Engineer: The site on this DUF5655 domain-containing protein features a phenylalanine on a helix, flanked by charged residues, and the binder is a nanobody.

The target sequence is: MWHSCGVYTIDDLVRKCGANVREAFAALSEAVMAAAADAVVVPQKTRAVFQIRTRFISVYPRKDHLLVGFILPERASNPRFVKIEGPITNVFIHYVRIAKASDVDRDAKAWIKASLPYGRQARLRPNG

The starting design is: QVQLQESGGGLVQAGGSLRLSCAASGRTFQIGSTGWFRQAPGKEREFVAAIEFLLGRTYDADSVKGRFAISRDNAKNTVYLQMNSLKPEDTAVYYCAAKKSYRLSPIPEEYNYWGQGTQVTVSS

Computed backbone of the complex, before any changes:
């Protein structure tokens, strides 16, 4: 059982974020919950994660943007990907900067949908 | 599993004040917003006020605006409803409710978790 429950807060994670960034986090949360009603946001020490059974999206708040990791089964190409990590086979974490609510667009929603199976799988866990 | 417990209800004279508390326990990281609803005998459940936990925004029903204030203790997983200038029409069972989304909403069906309620009675 992971210990992150009750120790860390979303308030602490976003305290130094600008208002646009906090609104972006709300928009991202709404998009994730629209795609999966059973998803929850879980605060950790330096990041928030979206989780169903397991984590499937990581969010690193910064002053002027969120650094968001989406999981795709292959390395993909998009000018918004600032970094791609492939910690294990079929798990490629694509990092995107999201600075305002409108950055949670059609592409972001597609990346959310593509990440969902990783939240439901017991055998494949992203490092985040 | 989120569990909510209301407290602070009771009997008060018209014009008086009460503060209701809603304490959350369990998986409180699942909570993005909390609301207060009330139900008088023979009436439909009515939205009172809501607060969301990301920006601290609040939304009050018109019937209580200026008299009631919802607030949150960030450190204690507790939400408060300060009720001032109470009227006999405020008499009801007050329920706190919580949901995962940060969106402020007066719609009770959007709330995932509910307390058992606390009685507020305002006498003339």

Analyst: That residue is the target's Phe25, numbering each chain sequentially rather than by an antibody scheme. Every structure and outcome here is a computed prediction, with nothing measured experimentally.

Engineer: What happens with binder Leu55 to Phe and Tyr102 to Trp?

Analyst: Leu55, in CDR2, rests against target Arg22, and Tyr102, in CDR3, against target Phe25 and Ser29. Predicted affinity decreases sharply. No reliable pose emerges, so crowding by either larger side chain is only a guess.

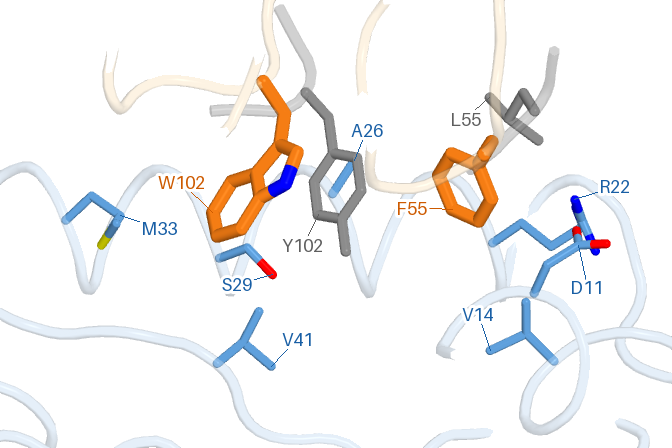
Leu55 to Phe and Tyr102 to Trp, old side chains gray and new orange, with target Arg22, Ala26 and Ser29 in blue. The close-ups each come from a single predicted structure, whose polar contacts are dashed; the description keeps to bonds found in a majority of the models.

Engineer: And Tyr102 to Thr with Arg103 to Asn?

Analyst: Beside the tyrosine on the helix, Arg103 only grazes target Glu30. This candidate is far less likely to bind, by the model. Its placement is uncertain, though threonine plausibly cannot cover the surface the ring does.

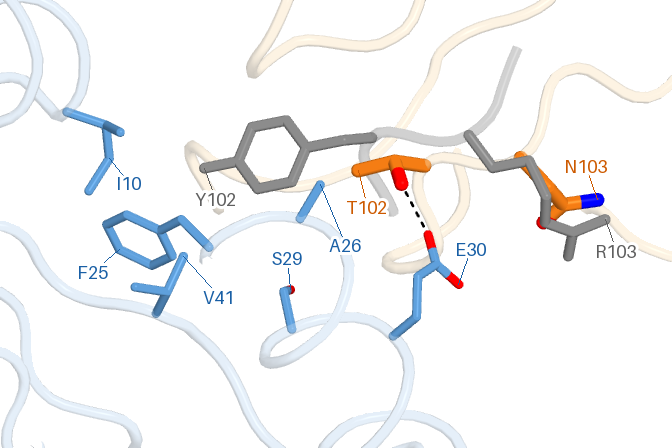
Tyr102 to Thr and Arg103 to Asn, with target Phe25, Ser29 and Glu30.

Engineer: How about Phe29 to Tyr and Ser101 to Asn?

Analyst: Phe29, in CDR1, touches target Val40, while Ser101 hydrogen-bonds to target Glu30. Predicted binding is greatly reduced. There is no dependable pose to explain why, and neither mutation can be blamed alone.

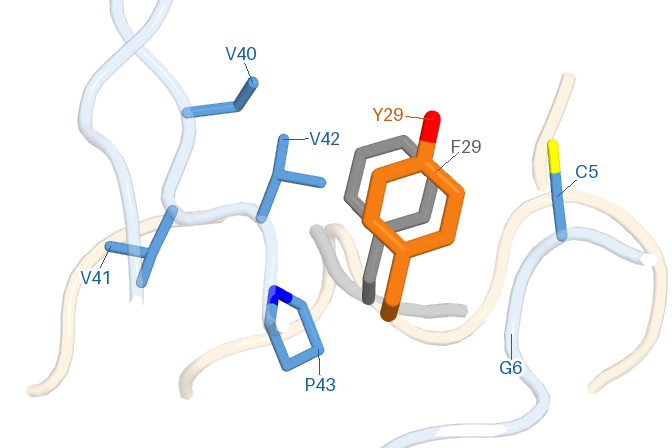
Phe29 to Tyr, with target Val40, Val42 and Pro43.

Engineer: What about Lys100 to Thr with Ser101 to Glu?

Analyst: Next to that serine, Lys100 lies against target Met33 and Val40 and hydrogen-bonds to the backbone of Ala37 and Ala39. The modelled interaction gets much weaker. The pose is unresolved, but threonine probably cannot reach that backbone, and glutamate may repel target Glu30.

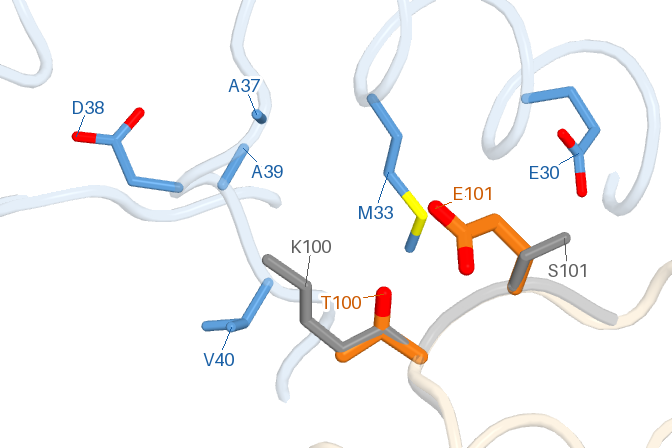
Lys100 to Thr and Ser101 to Glu laid onto the earlier pose, with target Glu30, Met33, Ala37 and Ala39.

Engineer: And Leu54 to Met with Gly56 to Asp, in CDR2?

Analyst: Leu54 contacts target Arg22, Phe25 and Ala26, whereas Gly56 has no consistent partner. Predicted affinity increases greatly, making this the best design so far. Met54 reaches target Val14 as well as Arg22 and Phe25, while Asp56 finds no steady contact. Binder Leu55 gains target Ala19, and framework Asn74 touches and hydrogen-bonds to target Asp11. Flexible methionine may fit this nonpolar patch better, although its effect is not isolated.

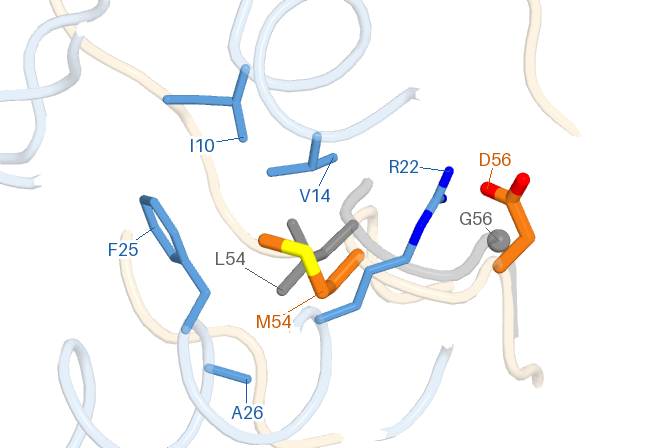
Leu54 to Met and Gly56 to Asp, with target Val14, Arg22 and Phe25.

Engineer: Carrying both forward, what do Leu55 to His and Lys100 to Phe do?

Analyst: Leu55 now lies along target Ala19, Arg22 and Glu23, and Lys100 still holds the loop backbone. Predicted binding is much reduced. His55 hydrogen-bonds to target Glu23, and Phe100 touches target Met33 and Ala37 without lysine's hydrogen bonds, a likely cost. The pose also shifts, separating binder Gln30 from target Val41.

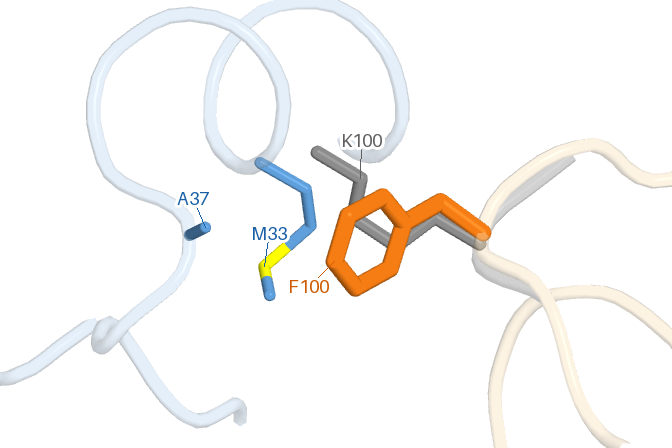
Lys100 to Phe, the old binder laid onto the new pose, with target Met33 and Ala37.

Engineer: What of Arg27 to Lys and Tyr102 to Leu?

Analyst: Arg27, in CDR1, has no stable contact. Tyr102 covers target Phe25, Ala26 and Ser29, and its backbone hydrogen-bonds to Glu30. By the model, binding becomes far less likely. No trustworthy pose results, but losing the ring seems the likelier cause.

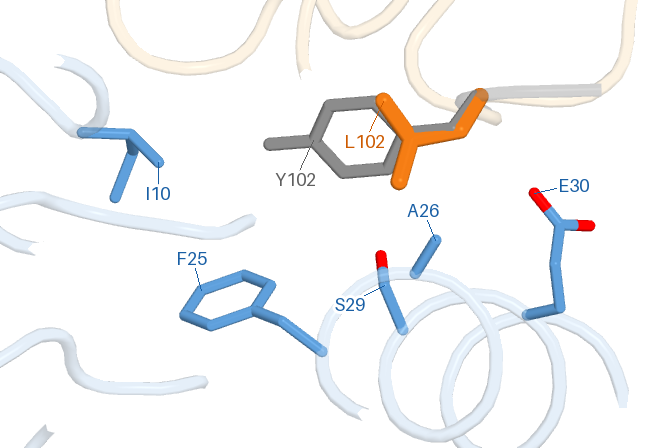
Tyr102 to Leu laid onto the earlier pose, with target Phe25, Ala26 and Ser29.

Engineer: Suppose Tyr102 to Leu comes with Ser101 to Leu instead?

Analyst: That replaces both the ring on the helix and the hydroxyl bonded to target Glu30. Predicted affinity decreases steeply, again without a credible pose. The shared mutation suggests, without proving, that leucine substitutes poorly for this tyrosine.

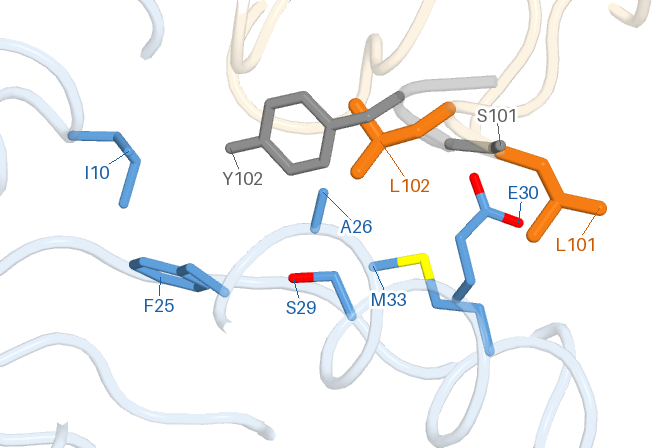
Ser101 to Leu and Tyr102 to Leu, with target Phe25, Glu30 and Met33.

Engineer: And Arg27 to Ile with Gln30 to Met, in CDR1?

Analyst: Arg27 lacks a regular partner, but Gln30 touches target Ile10 and Val41, bonding backbone to backbone with the latter. The modelled interaction gets far weaker. The binder's position is too uncertain for contacts to explain it.

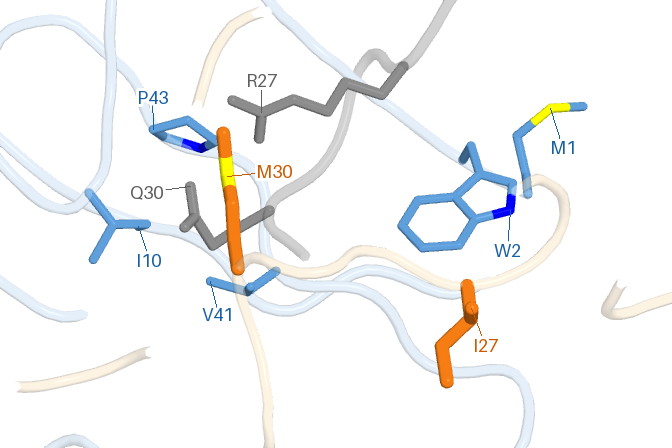
Arg27 to Ile and Gln30 to Met, with target Ile10, Val41 and Pro43.

Engineer: How do Thr28 to Trp and Tyr102 to Phe fare?

Analyst: Thr28 just brushes target Val42, while Tyr102 sits on the helix. Predicted binding is reduced. Trp28 meets target Thr9, and Phe102 keeps target Ala26 and Ser29 but loses Phe25 and the bond to Glu30. The pose shifts, breaking the backbone bond to target Val41. Either the added bulk or the missing hydroxyl could be responsible.

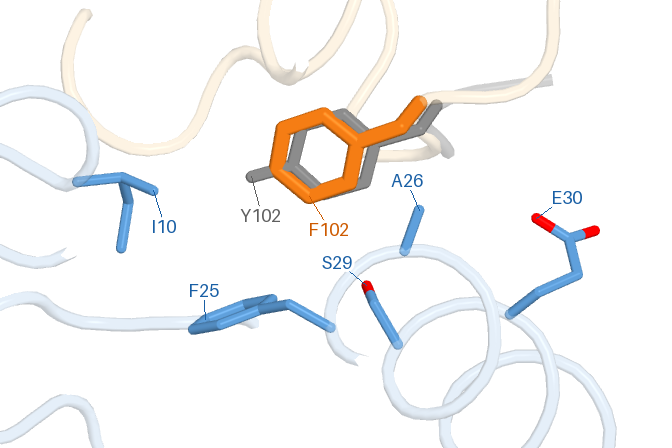
Tyr102 to Phe, with target Phe25, Ala26 and Ser29.

Engineer: What about Phe29 to Tyr with Gln30 to Ile?

Analyst: Phe29 leans on target Val40, and Gln30 on target Ile10 and Val41. The modelled interaction gets stronger, and this becomes the best design so far. In a shifted pose, Tyr29 lies on target Val42 and Pro43 while Ile30 takes over Val40. Isoleucine plausibly suits this valine-rich strand. Tyr29 also appears in an earlier, poorer candidate, so its company seems to matter.

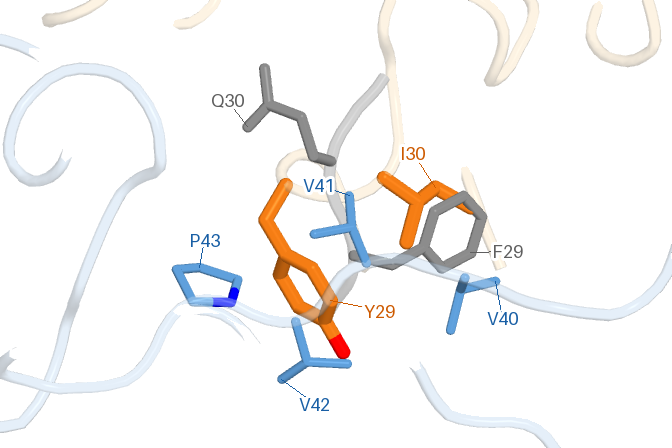
Phe29 to Tyr and Gln30 to Ile, the old binder laid onto the new pose, with target Val40, Val42 and Pro43.

Engineer: With those retained, what follows from Met54 to Asp and Ser101 to Trp?

Analyst: Met54 nestles among target Val14, Arg22 and Phe25, its backbone bonded to Arg22, and Ser101 bonds to target Glu30. Predicted affinity decreases greatly. The binder sits differently, with Asp54 forming a salt bridge to target Arg75 and Trp101 against target Leu72, Pro73, Glu74 and Ala76. Charge in a nonpolar patch, or tryptophan's bulk, may disfavor the original site.

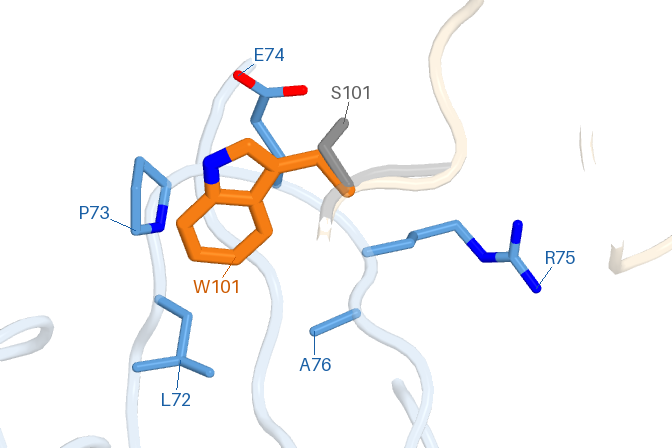
Ser101 to Trp, the old binder laid onto the new pose, with target Leu72 through Ala76.

Engineer: And Phe53 to Leu with Leu55 to Phe?

Analyst: Phe53 skims target Asp11, and Leu55 spans target Ala19, Arg22 and Glu23. This candidate is much less likely to bind, by the model. Both replacements keep those partners, though binder Tyr102 loses target Phe25. The local contacts do not explain so large a drop.

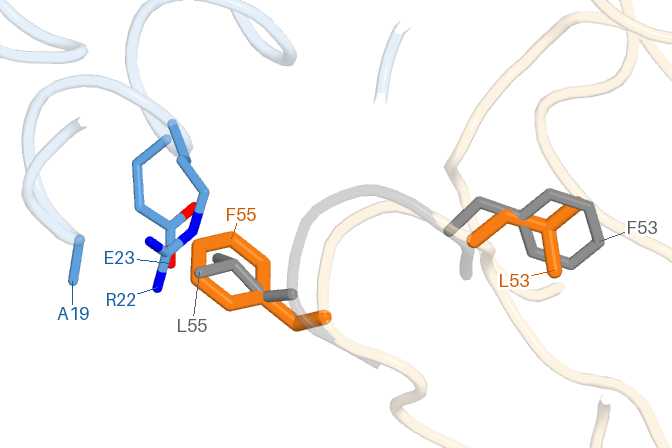
Phe53 to Leu and Leu55 to Phe, with target Ala19, Arg22 and Glu23.

Engineer: How about Tyr29 to Ala and Leu55 to Ile?

Analyst: Tyr29 covers target Val42 and Pro43, and Leu55 has the same helix contacts. Predicted binding is sharply reduced. Ala29 retains only target Pro43, and Ile55 only target Glu23. Binder Met54 gains target Ala26 but loses its bond to Arg22, and binder Arg57 loses its salt bridge to target Glu23. Removing a ring and moving a branch may loosen both patches.

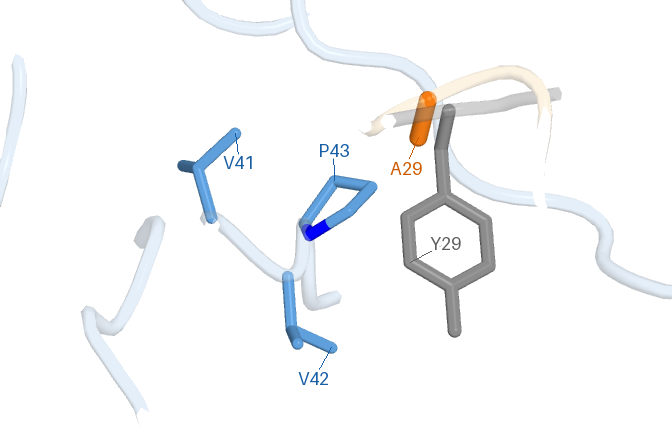
Tyr29 to Ala, with target Val41, Val42 and Pro43.

Engineer: What do Lys99 to Arg and Ser101 to Val do?

Analyst: Lys99, in CDR3, makes no lasting contact, and Ser101 has its hydrogen bond to target Glu30. Predicted affinity increases, so both mutations join the best design so far. Arg99 still lacks a steady partner, Val101 meets target Met33, and binder Arg103 gains a salt bridge to target Glu23 and contact with Ala26 and Glu30. A compact nonpolar residue may seat the loop better, though Arg99 could contribute indirectly.

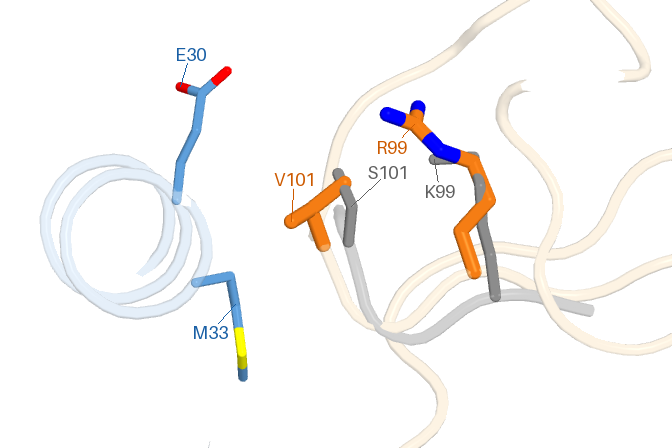
Lys99 to Arg and Ser101 to Val, with target Glu30 and Met33.

Engineer: And Leu55 to Arg with Arg103 to Lys?

Analyst: Leu55 still spans target Ala19, Arg22 and Glu23, while Arg103 bridges target Glu23 and Glu30. The modelled interaction gets weaker. Arg55 forms a salt bridge with target Glu23 but gives up its other partners, and Lys103 pairs only with target Glu30. The new charge pair probably cannot replace leucine's packing and arginine's broader reach.

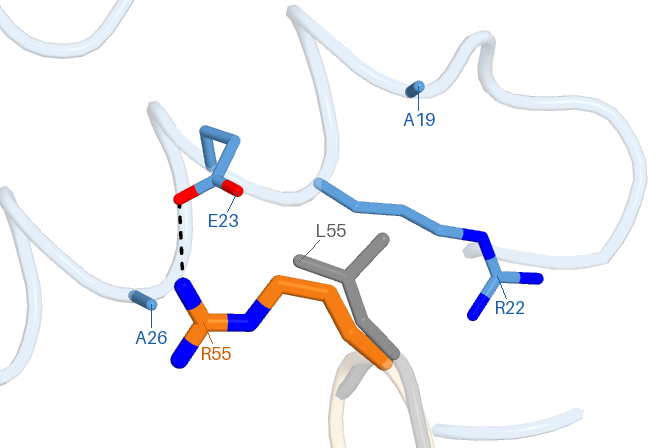
Leu55 to Arg, with target Ala19, Arg22 and Glu23.

Engineer: Which design comes out best overall?

Analyst: The one combining Phe29 to Tyr, Gln30 to Ile, Leu54 to Met, Gly56 to Asp, Lys99 to Arg and Ser101 to Val. Its predicted binding is greatly improved over the start, and its interface is confidently modelled.

Its sequence is: QVQLQESGGGLVQAGGSLRLSCAASGRTYIIGSTGWFRQAPGKEREFVAAIEFMLDRTYDADSVKGRFAISRDNAKNTVYLQMNSLKPEDTAVYYCAARKVYRLSPIPEEYNYWGQGTQVTVSS

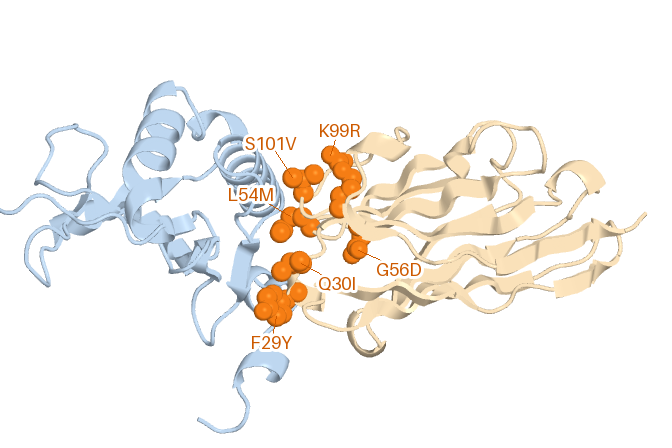
The whole final complex, target pale blue and binder pale orange, with side chains that differ from the start as orange spheres.

Engineer: So what does this target want from a binder?

Analyst: The predictions favor nonpolar packing edged by polar contacts, though paired mutations leave individual preferences tentative. Around target Phe25, that means flexible Met54, Leu55 and aromatic Tyr102 on the binder. Along the target's strand they favor aromatic Tyr29 with branched Ile30, and against its Met33, compact Val101. Long, positive binder side chains supply the edges, with Lys100 reaching the target's loop backbone, Arg57 and Arg103 its helix glutamates, and framework Arg72, alongside Asn74, its Asp11.

Every candidate replacing binder Leu55, Lys100, Tyr102 or Arg103 has reduced predicted binding, even with similar side chains, so the predictions favor keeping them. They also argue against an acid at binder position 54, a large or acidic residue at 101, and removing the ring at 29.